# Designing a minibinder against an archaeal acetyltransferase

The target is ribosomal-protein-alanine N-acetyltransferase from a Thermoprotei archaeon, possibly just one domain of it.

Target sequence: MLSPLMLCSTVFKKVILFKYIAPSRYLVEPIVRTVHERDIDDIYEIEVKCFPRDAYPKGLLSYYLMLSKDTSFVIEVDSKVVGYIIILIRWRKLGHVLSLAVDPQYRGKGYGRFLLREAIKRVSREHGVEVFRLEVRASNIPAIKLYKSLGFQYGLLRPGYYQDGEACYVMFLRKYI

Starting binder, 74 residues: MSFKEYAEFALRQAKKESKESVIAEIEQLISALEDDPDLAEIVEILREGLKEGSKEGKAKALMEAEERILEKYE

Computed backbone of the complex, before any changes:
Amino acid sequence: MLSPLMLCSTVFKKVILFKYIAPSRYLVEPIVRTVHERDIDDIYEIEVKCFPRDAYPKGLLSYYLMLSKDTSFVIEVDSKVVGYIIILIRWRKLGHVLSLAVDPQYRGKGYGRFLLREAIKRVSREHGVEVFRLEVRASNIPAIKLYKSLGFQYGLLRPGYYQDGEACYVMFLRKYI
Amino acid sequence: MSFKEYAEFALRQAKKESKESVIAEIEQLISALEDDPDLAEIVEILREGLKEGSKEGKAKALMEAEERILEKYE
């Protein structure tokens, strides 16, 4: 059916998130920007790290990124691409989130949530997208909680969807009809 | 939104697409996939879709190919 979203990348905050960390004298703020052709190698590296057995072939990843370059984004920290989201517009008003990943070395900092929220905001505003769609493993409770916190709702459960027998939730976010 | 509501929404939007737009997307996807032997079945679905006489048949082939990609990766 439809691609599962990358679950290891973006949404999990460990119990230790309440742990106080002394402030730095300065912060490197993340930057979310649209994808550019120069990003393809960096994005592919993250894709392979996050999906070592199931990564899109580079040519297919490049195709999706360039087809959707105005609606797909990277997140940069200190001028380094550390995550990406691919949103493919279908039928003018449907935004299908095909992939969302954060480099494993940069997890636990809220970058995936920030990236997803910014992408939904910009795509709905700038491209008139009315419905966003994604797929998530039914066992990935932290990712489901994140998606719900951004307004996604369950739309369909597909039992036995993945080859290992796990169910998939298809979730939808409706923006203003 | 229920899946039924989504499907009805998607169908209404798909009817607004030109046949030429659907053909172009199929051809672009074939070009992206055709050199990878692991994707030969998917390329075949797309090539058979180009032979469909109707826009709806072509669109169904494109959607099936995309579903197979999503099942195969990530």

The site includes helix residues L60, Y63 and Y64, a stretch from R90 to L94, strand residues V131, R133 and F172, and loop residues around Y56 and Y162. All effects here are computational: structures and outcomes alike come from prediction, not an assay. Each candidate is compared with the baseline, the best design so far.

## 1. Position 25

What is the predicted effect on binding of E to L at position 25?

Result: Neutral, so the baseline stays. In binder helix 2, E25 forms a salt bridge with target R90, whereas leucine only grazes target Y63 and W91. Binder V22 and L62 gain contact with W91, perhaps offsetting the lost bridge.

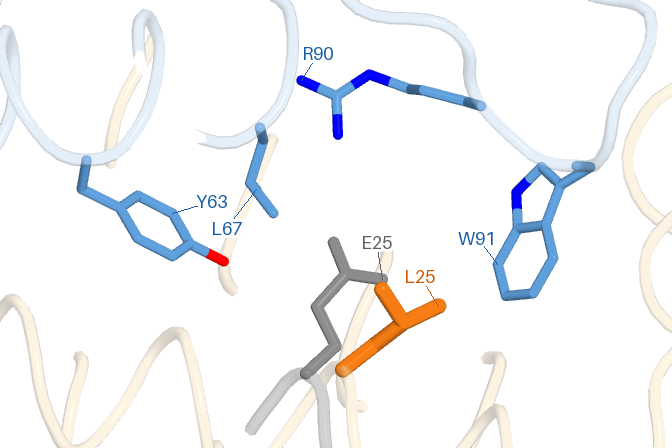
E to L at position 25 near target Y63, R90 and W91, with the old side chain gray, the new one orange and target residues blue. The close-ups each come from a single predicted structure, whose polar contacts are dashed; the text goes by what most predictions agree on, which may be fewer bonds.

## 2. Position 25 again

In what direction, if any, does E to K at position 25 move predicted binding?

Result: Upward, and this becomes the baseline. Lysine also gives up the R90 bridge, while binder E66 newly packs against target R90, L62 against W91 and L70 against H96. The bridge from position 25 seems dispensable, but lysine's own faint contacts do not explain its advantage over leucine.

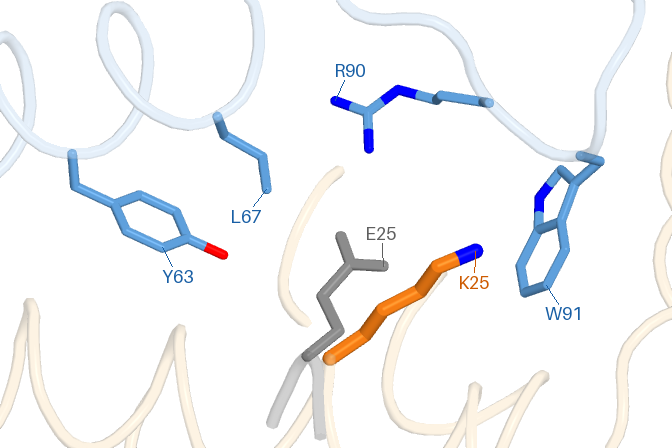
E to K at position 25, with target Y63, R90 and W91.

## 3. Position 63

Would M to Y at position 63 disrupt binding?

Result: Yes, predicted binding is severely disrupted, and methionine stays. Binder M63, in helix 4, rests against target W91. With tyrosine, the complex has no reliable modelled arrangement. A rigid, bulky ring may not fit where a flexible chain does.

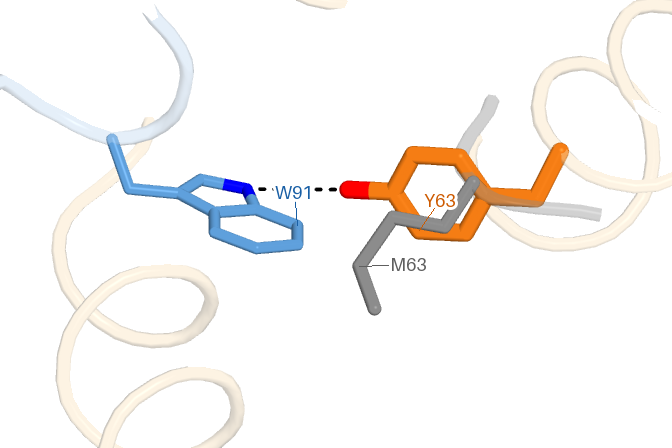
M to Y at position 63, with target W91.

## 4. Positions 28 and 74

Should we expect better or worse binding from Q to E at position 28 with E to R at position 74?

Result: Better, and both substitutions are kept. At the binder's C-terminus, E74 sits near the like charge of target E47. Arginine makes a salt bridge there, still packs against F51 and Y56, and hydrogen-bonds to the backbones of D54 and L98. Binder residue 28 loosens its contact with target Y63. Charge reversal is the likelier cause, though it is not tested alone.

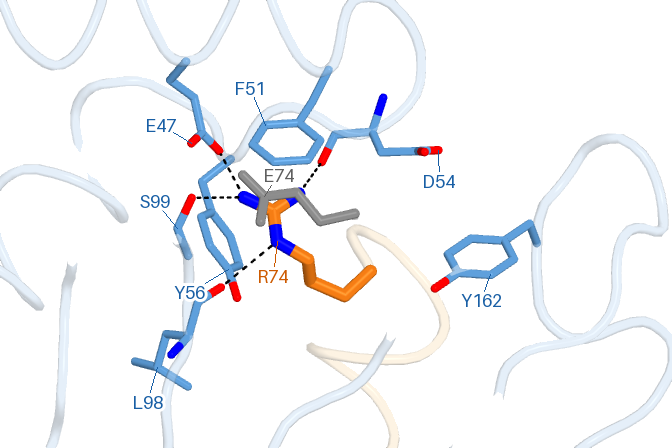
E to R at position 74, with target E47, F51, D54, Y56 and L98.

## 5. Positions 7 and 33

What is the predicted effect of A to Q at position 7 with L to I at position 33?

Result: Positive, and both join the baseline. Binder residue 7, in helix 1, has no consistent target contact, and residue 33 only brushes target L60 before and after. The contacts leave this gain unexplained.

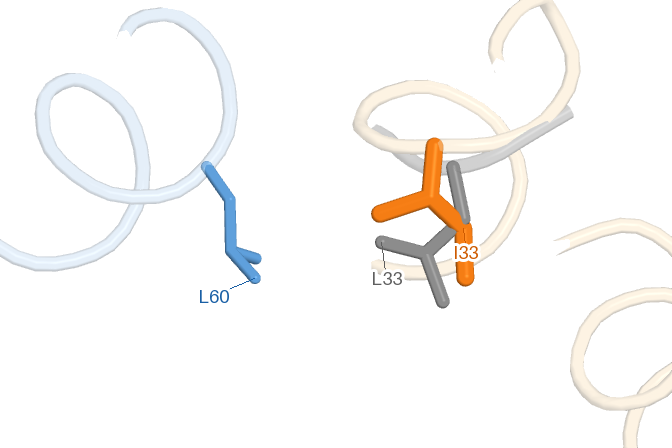
L to I at position 33, with target L60.

## 6. Positions 1 and 32

Which way do M to F at position 1 and A to Y at position 32 move predicted binding?

Result: Downward, so neither is kept. Phenylalanine meets the same target residues as methionine (V131, F172 and R174), and tyrosine adds S62 to the Y63 contact. However, binder F3 loses its backbone hydrogen bond to target G155, and E17 its bridge to R92. The larger rings may shift the binder.

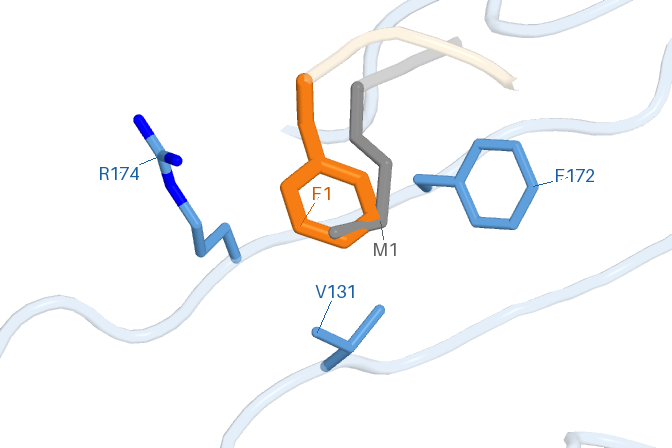
M to F at position 1, with target V131, F172 and R174.

## 7. Positions 36 and 66

Would D to L at position 36 with E to H at position 66 disrupt binding?

Result: Yes, predicted binding falls, and the baseline stands. In a binder loop, L36 packs more closely against target P57. But H66 trades glutamate's salt bridge with target R90 for packing and a hydrogen bond with Y64, and binder V22 and K25 leave W91. An acid plausibly suits this spot better, although either substitution could be responsible.

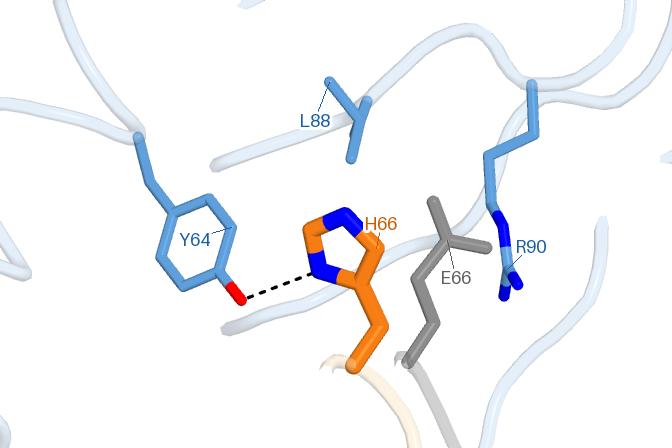
E to H at position 66, with target Y64, L88 and R90.

## 8. Position 13

Is Q to E at position 13 expected to bind better or worse?

Result: Neither, and glutamine stays. This helix 1 residue keeps its contact with target W91 and adds K93, while binder M1 loses R174 and F9 loses E130. The changes may simply balance.

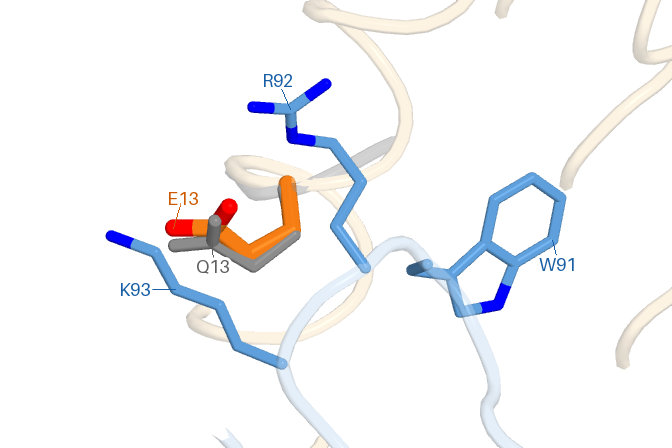
Q to E at position 13, with target W91, R92 and K93.

## 9. Position 68

What is the predicted effect of R to E at position 68?

Result: Neutral, so arginine stays. Neither side chain at this helix 4 position steadily touches the target, which probably explains why reversing the charge matters so little.

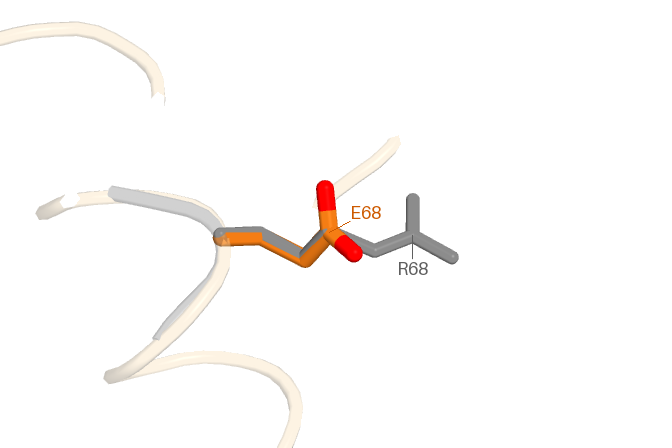
R to E at position 68, with no target residue close enough to draw.

## 10. Positions 6 and 14

Where do Y to T at position 6 and A to P at position 14 take predicted binding?

Result: Downward, and both are dropped. Binder Y6 spans target L94, R133 and F172, whereas the small threonine reaches only V131. Proline still touches target W91 but may distort helix 1. Binder M1 also loses V131 and F172, suggesting that the whole N-terminal patch loosens.

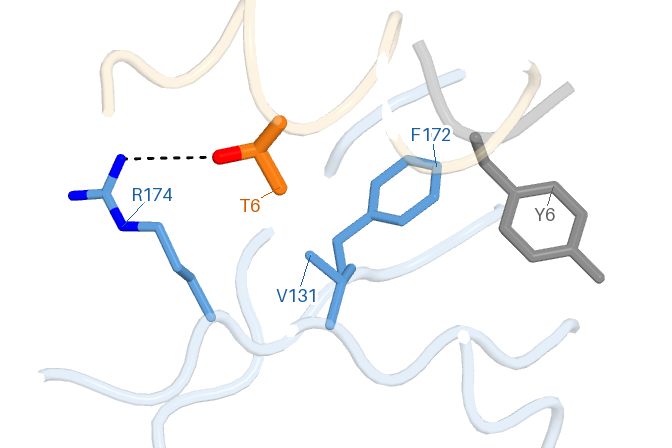
Y to T at position 6, with the old binder laid onto the new pose beside target V131, F172 and R174.

## 11. Positions 29 and 73

Would L to M at position 29 with Y to K at position 73 disrupt binding?

Result: No, predicted binding looks undisturbed, and the baseline is unchanged. Binder M29 has a weaker hold on target Y63. Binder K73 loses L60 but retains Y56 and P57, so lysine's long carbon chain may partly replace the ring.

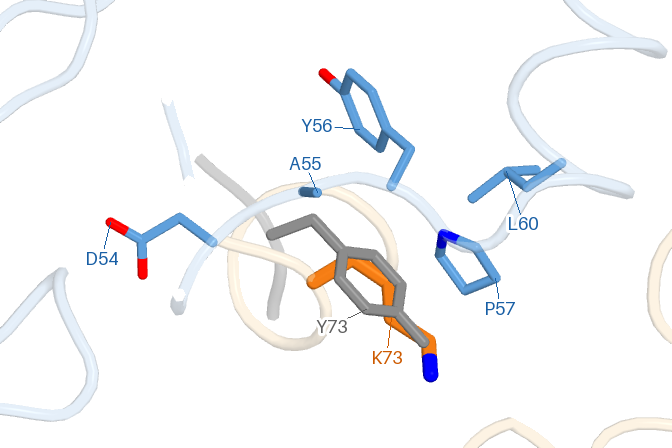
Y to K at position 73, with target Y56, P57 and L60.

## 12. Position 55

Should K to L at position 55 give better or worse predicted binding?

Result: Better, and leucine is carried forward. This helix 4 position makes no lasting target contact with either residue. An effect on the binder's own fold is possible, but the interface offers no explanation.

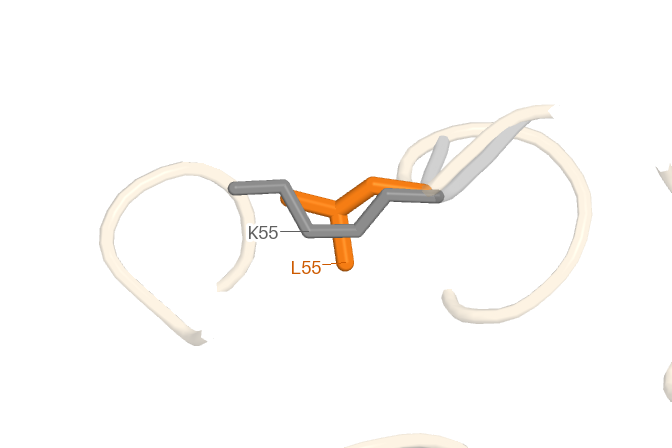
K to L at position 55, with no target residue near enough to show.

## 13. Positions 14 and 17

What is the predicted effect of A to M at position 14 with E to D at position 17?

Result: Strongly negative, so both are discarded. Binder M14 scarcely reaches target W91, where alanine packs. The shorter D17 keeps the R92 bridge but loses W91, as do binder V22, K25 and A59. Much of the pocket around this tryptophan comes apart, perhaps through crowding at 14, lost reach at 17, or both.

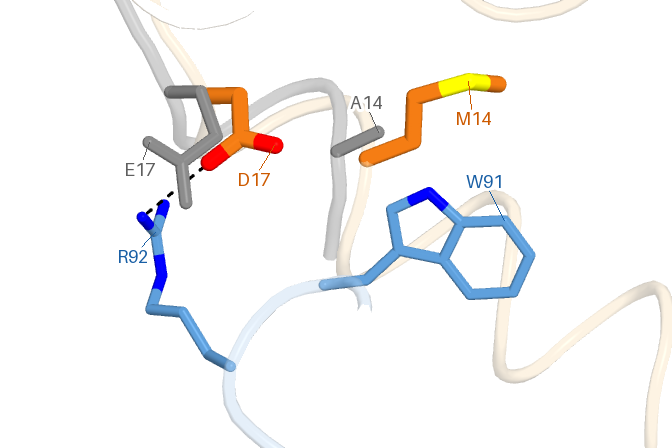
A to M at position 14 and E to D at position 17, with target W91 and R92.

## 14. Positions 9, 36 and 62

In what direction does predicted binding move with F to M at position 9, D to N at position 36 and L to F at position 62?

Result: Upward, and all three are kept. Binder M9 loses target K93 but retains L94, E130 and V131, and Y6 gains V131. Binder N36, like aspartate, only skims target P57. F62 offers W91 an aromatic partner in place of leucine, which may help, though no substitution is isolated.

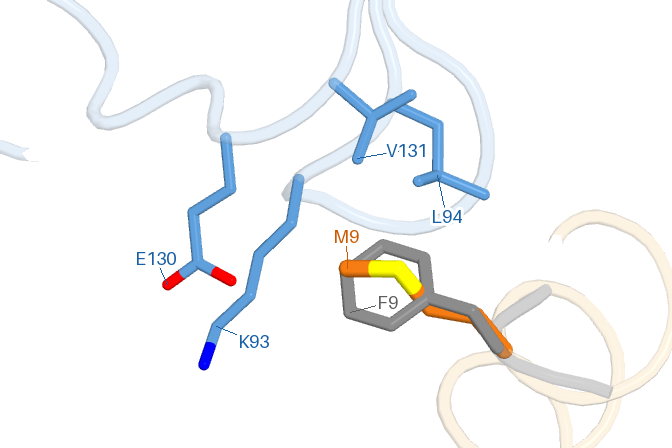
F to M at position 9, with target K93, L94, E130 and V131.

## 15. Positions 2 and 13

Would S to T at position 2 with Q to E at position 13 disrupt binding?

Result: No, predicted binding is about level, and neither is adopted. Binder residue 2 stays at the fringe of target G155 and F172. E13 now forms a salt bridge with target K93, yet as in candidate 8, this acid brings no evident benefit.

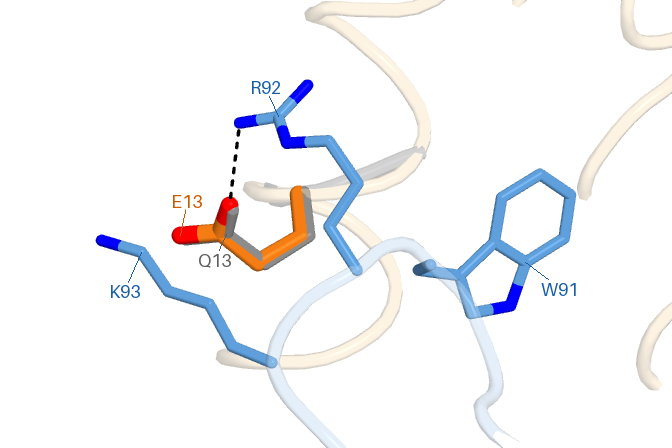
Q to E at position 13, with target W91, R92 and K93.

## 16. Positions 15 and 17

Do we expect better or worse binding from K to L at position 15 with E to F at position 17?

Result: Better, and both are kept. Binder residue 15 has no steady target contact. F17 gives up the bridge to target R92 and packs against both W91 and R92. An aromatic face can suit tryptophan and arginine alike, though L15 may contribute indirectly.

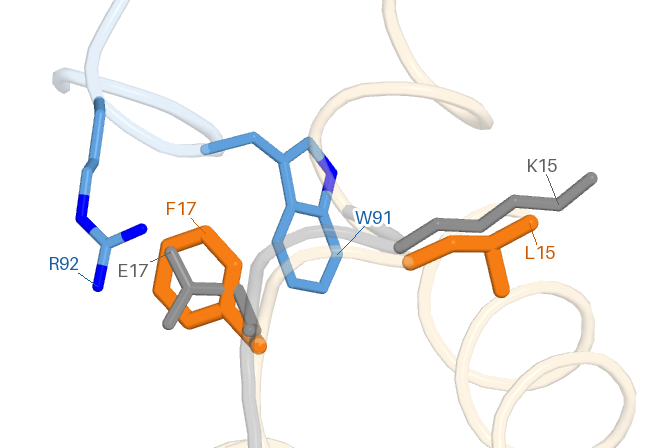
E to F at position 17 and K to L at position 15, with target W91 and R92.

## What this target wants

Candidate 16 is the best overall, with a confidently modelled interface and far better predicted binding than the start.

Final binder: MSFKEYQEMALRQALKFSKESVIAKIEELISAIEDNPDLAEIVEILREGLKEGSLEGKAKAFMEAEERILEKYR

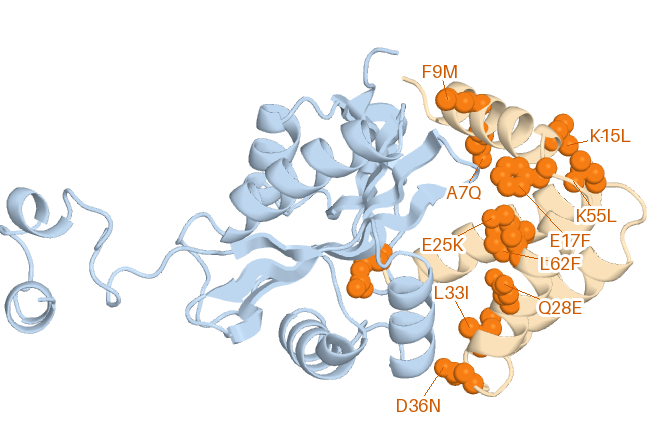
The final complex, with the target pale blue, the binder pale orange and side chains that differ from the start as orange spheres.

The predictions favor a close, largely hydrophobic enclosure of target W91 by binder A14, F17, V22, K25, F62 and M63. They support a small residue at 14, aromatics at 17 and 62, and flexible methionine at 63. A second patch sets binder M1, F3, Y6 and M9 against target L94, V131 and F172, with a backbone hydrogen bond from F3 to G155.

Charge appears useful in particular places: binder R74 against target E47, and E66 against R90. Binder E67 also bridges to target R133 and R158, but is untested. Salt bridges from positions 13, 17 and 25 look optional.

The predictions argue against tyrosine at 63 and against disturbing the W91 pocket. With less certainty, since these substitutions come in pairs, they also discourage shrinking Y6, replacing A14 or E66, and adding rings at 1 and 32.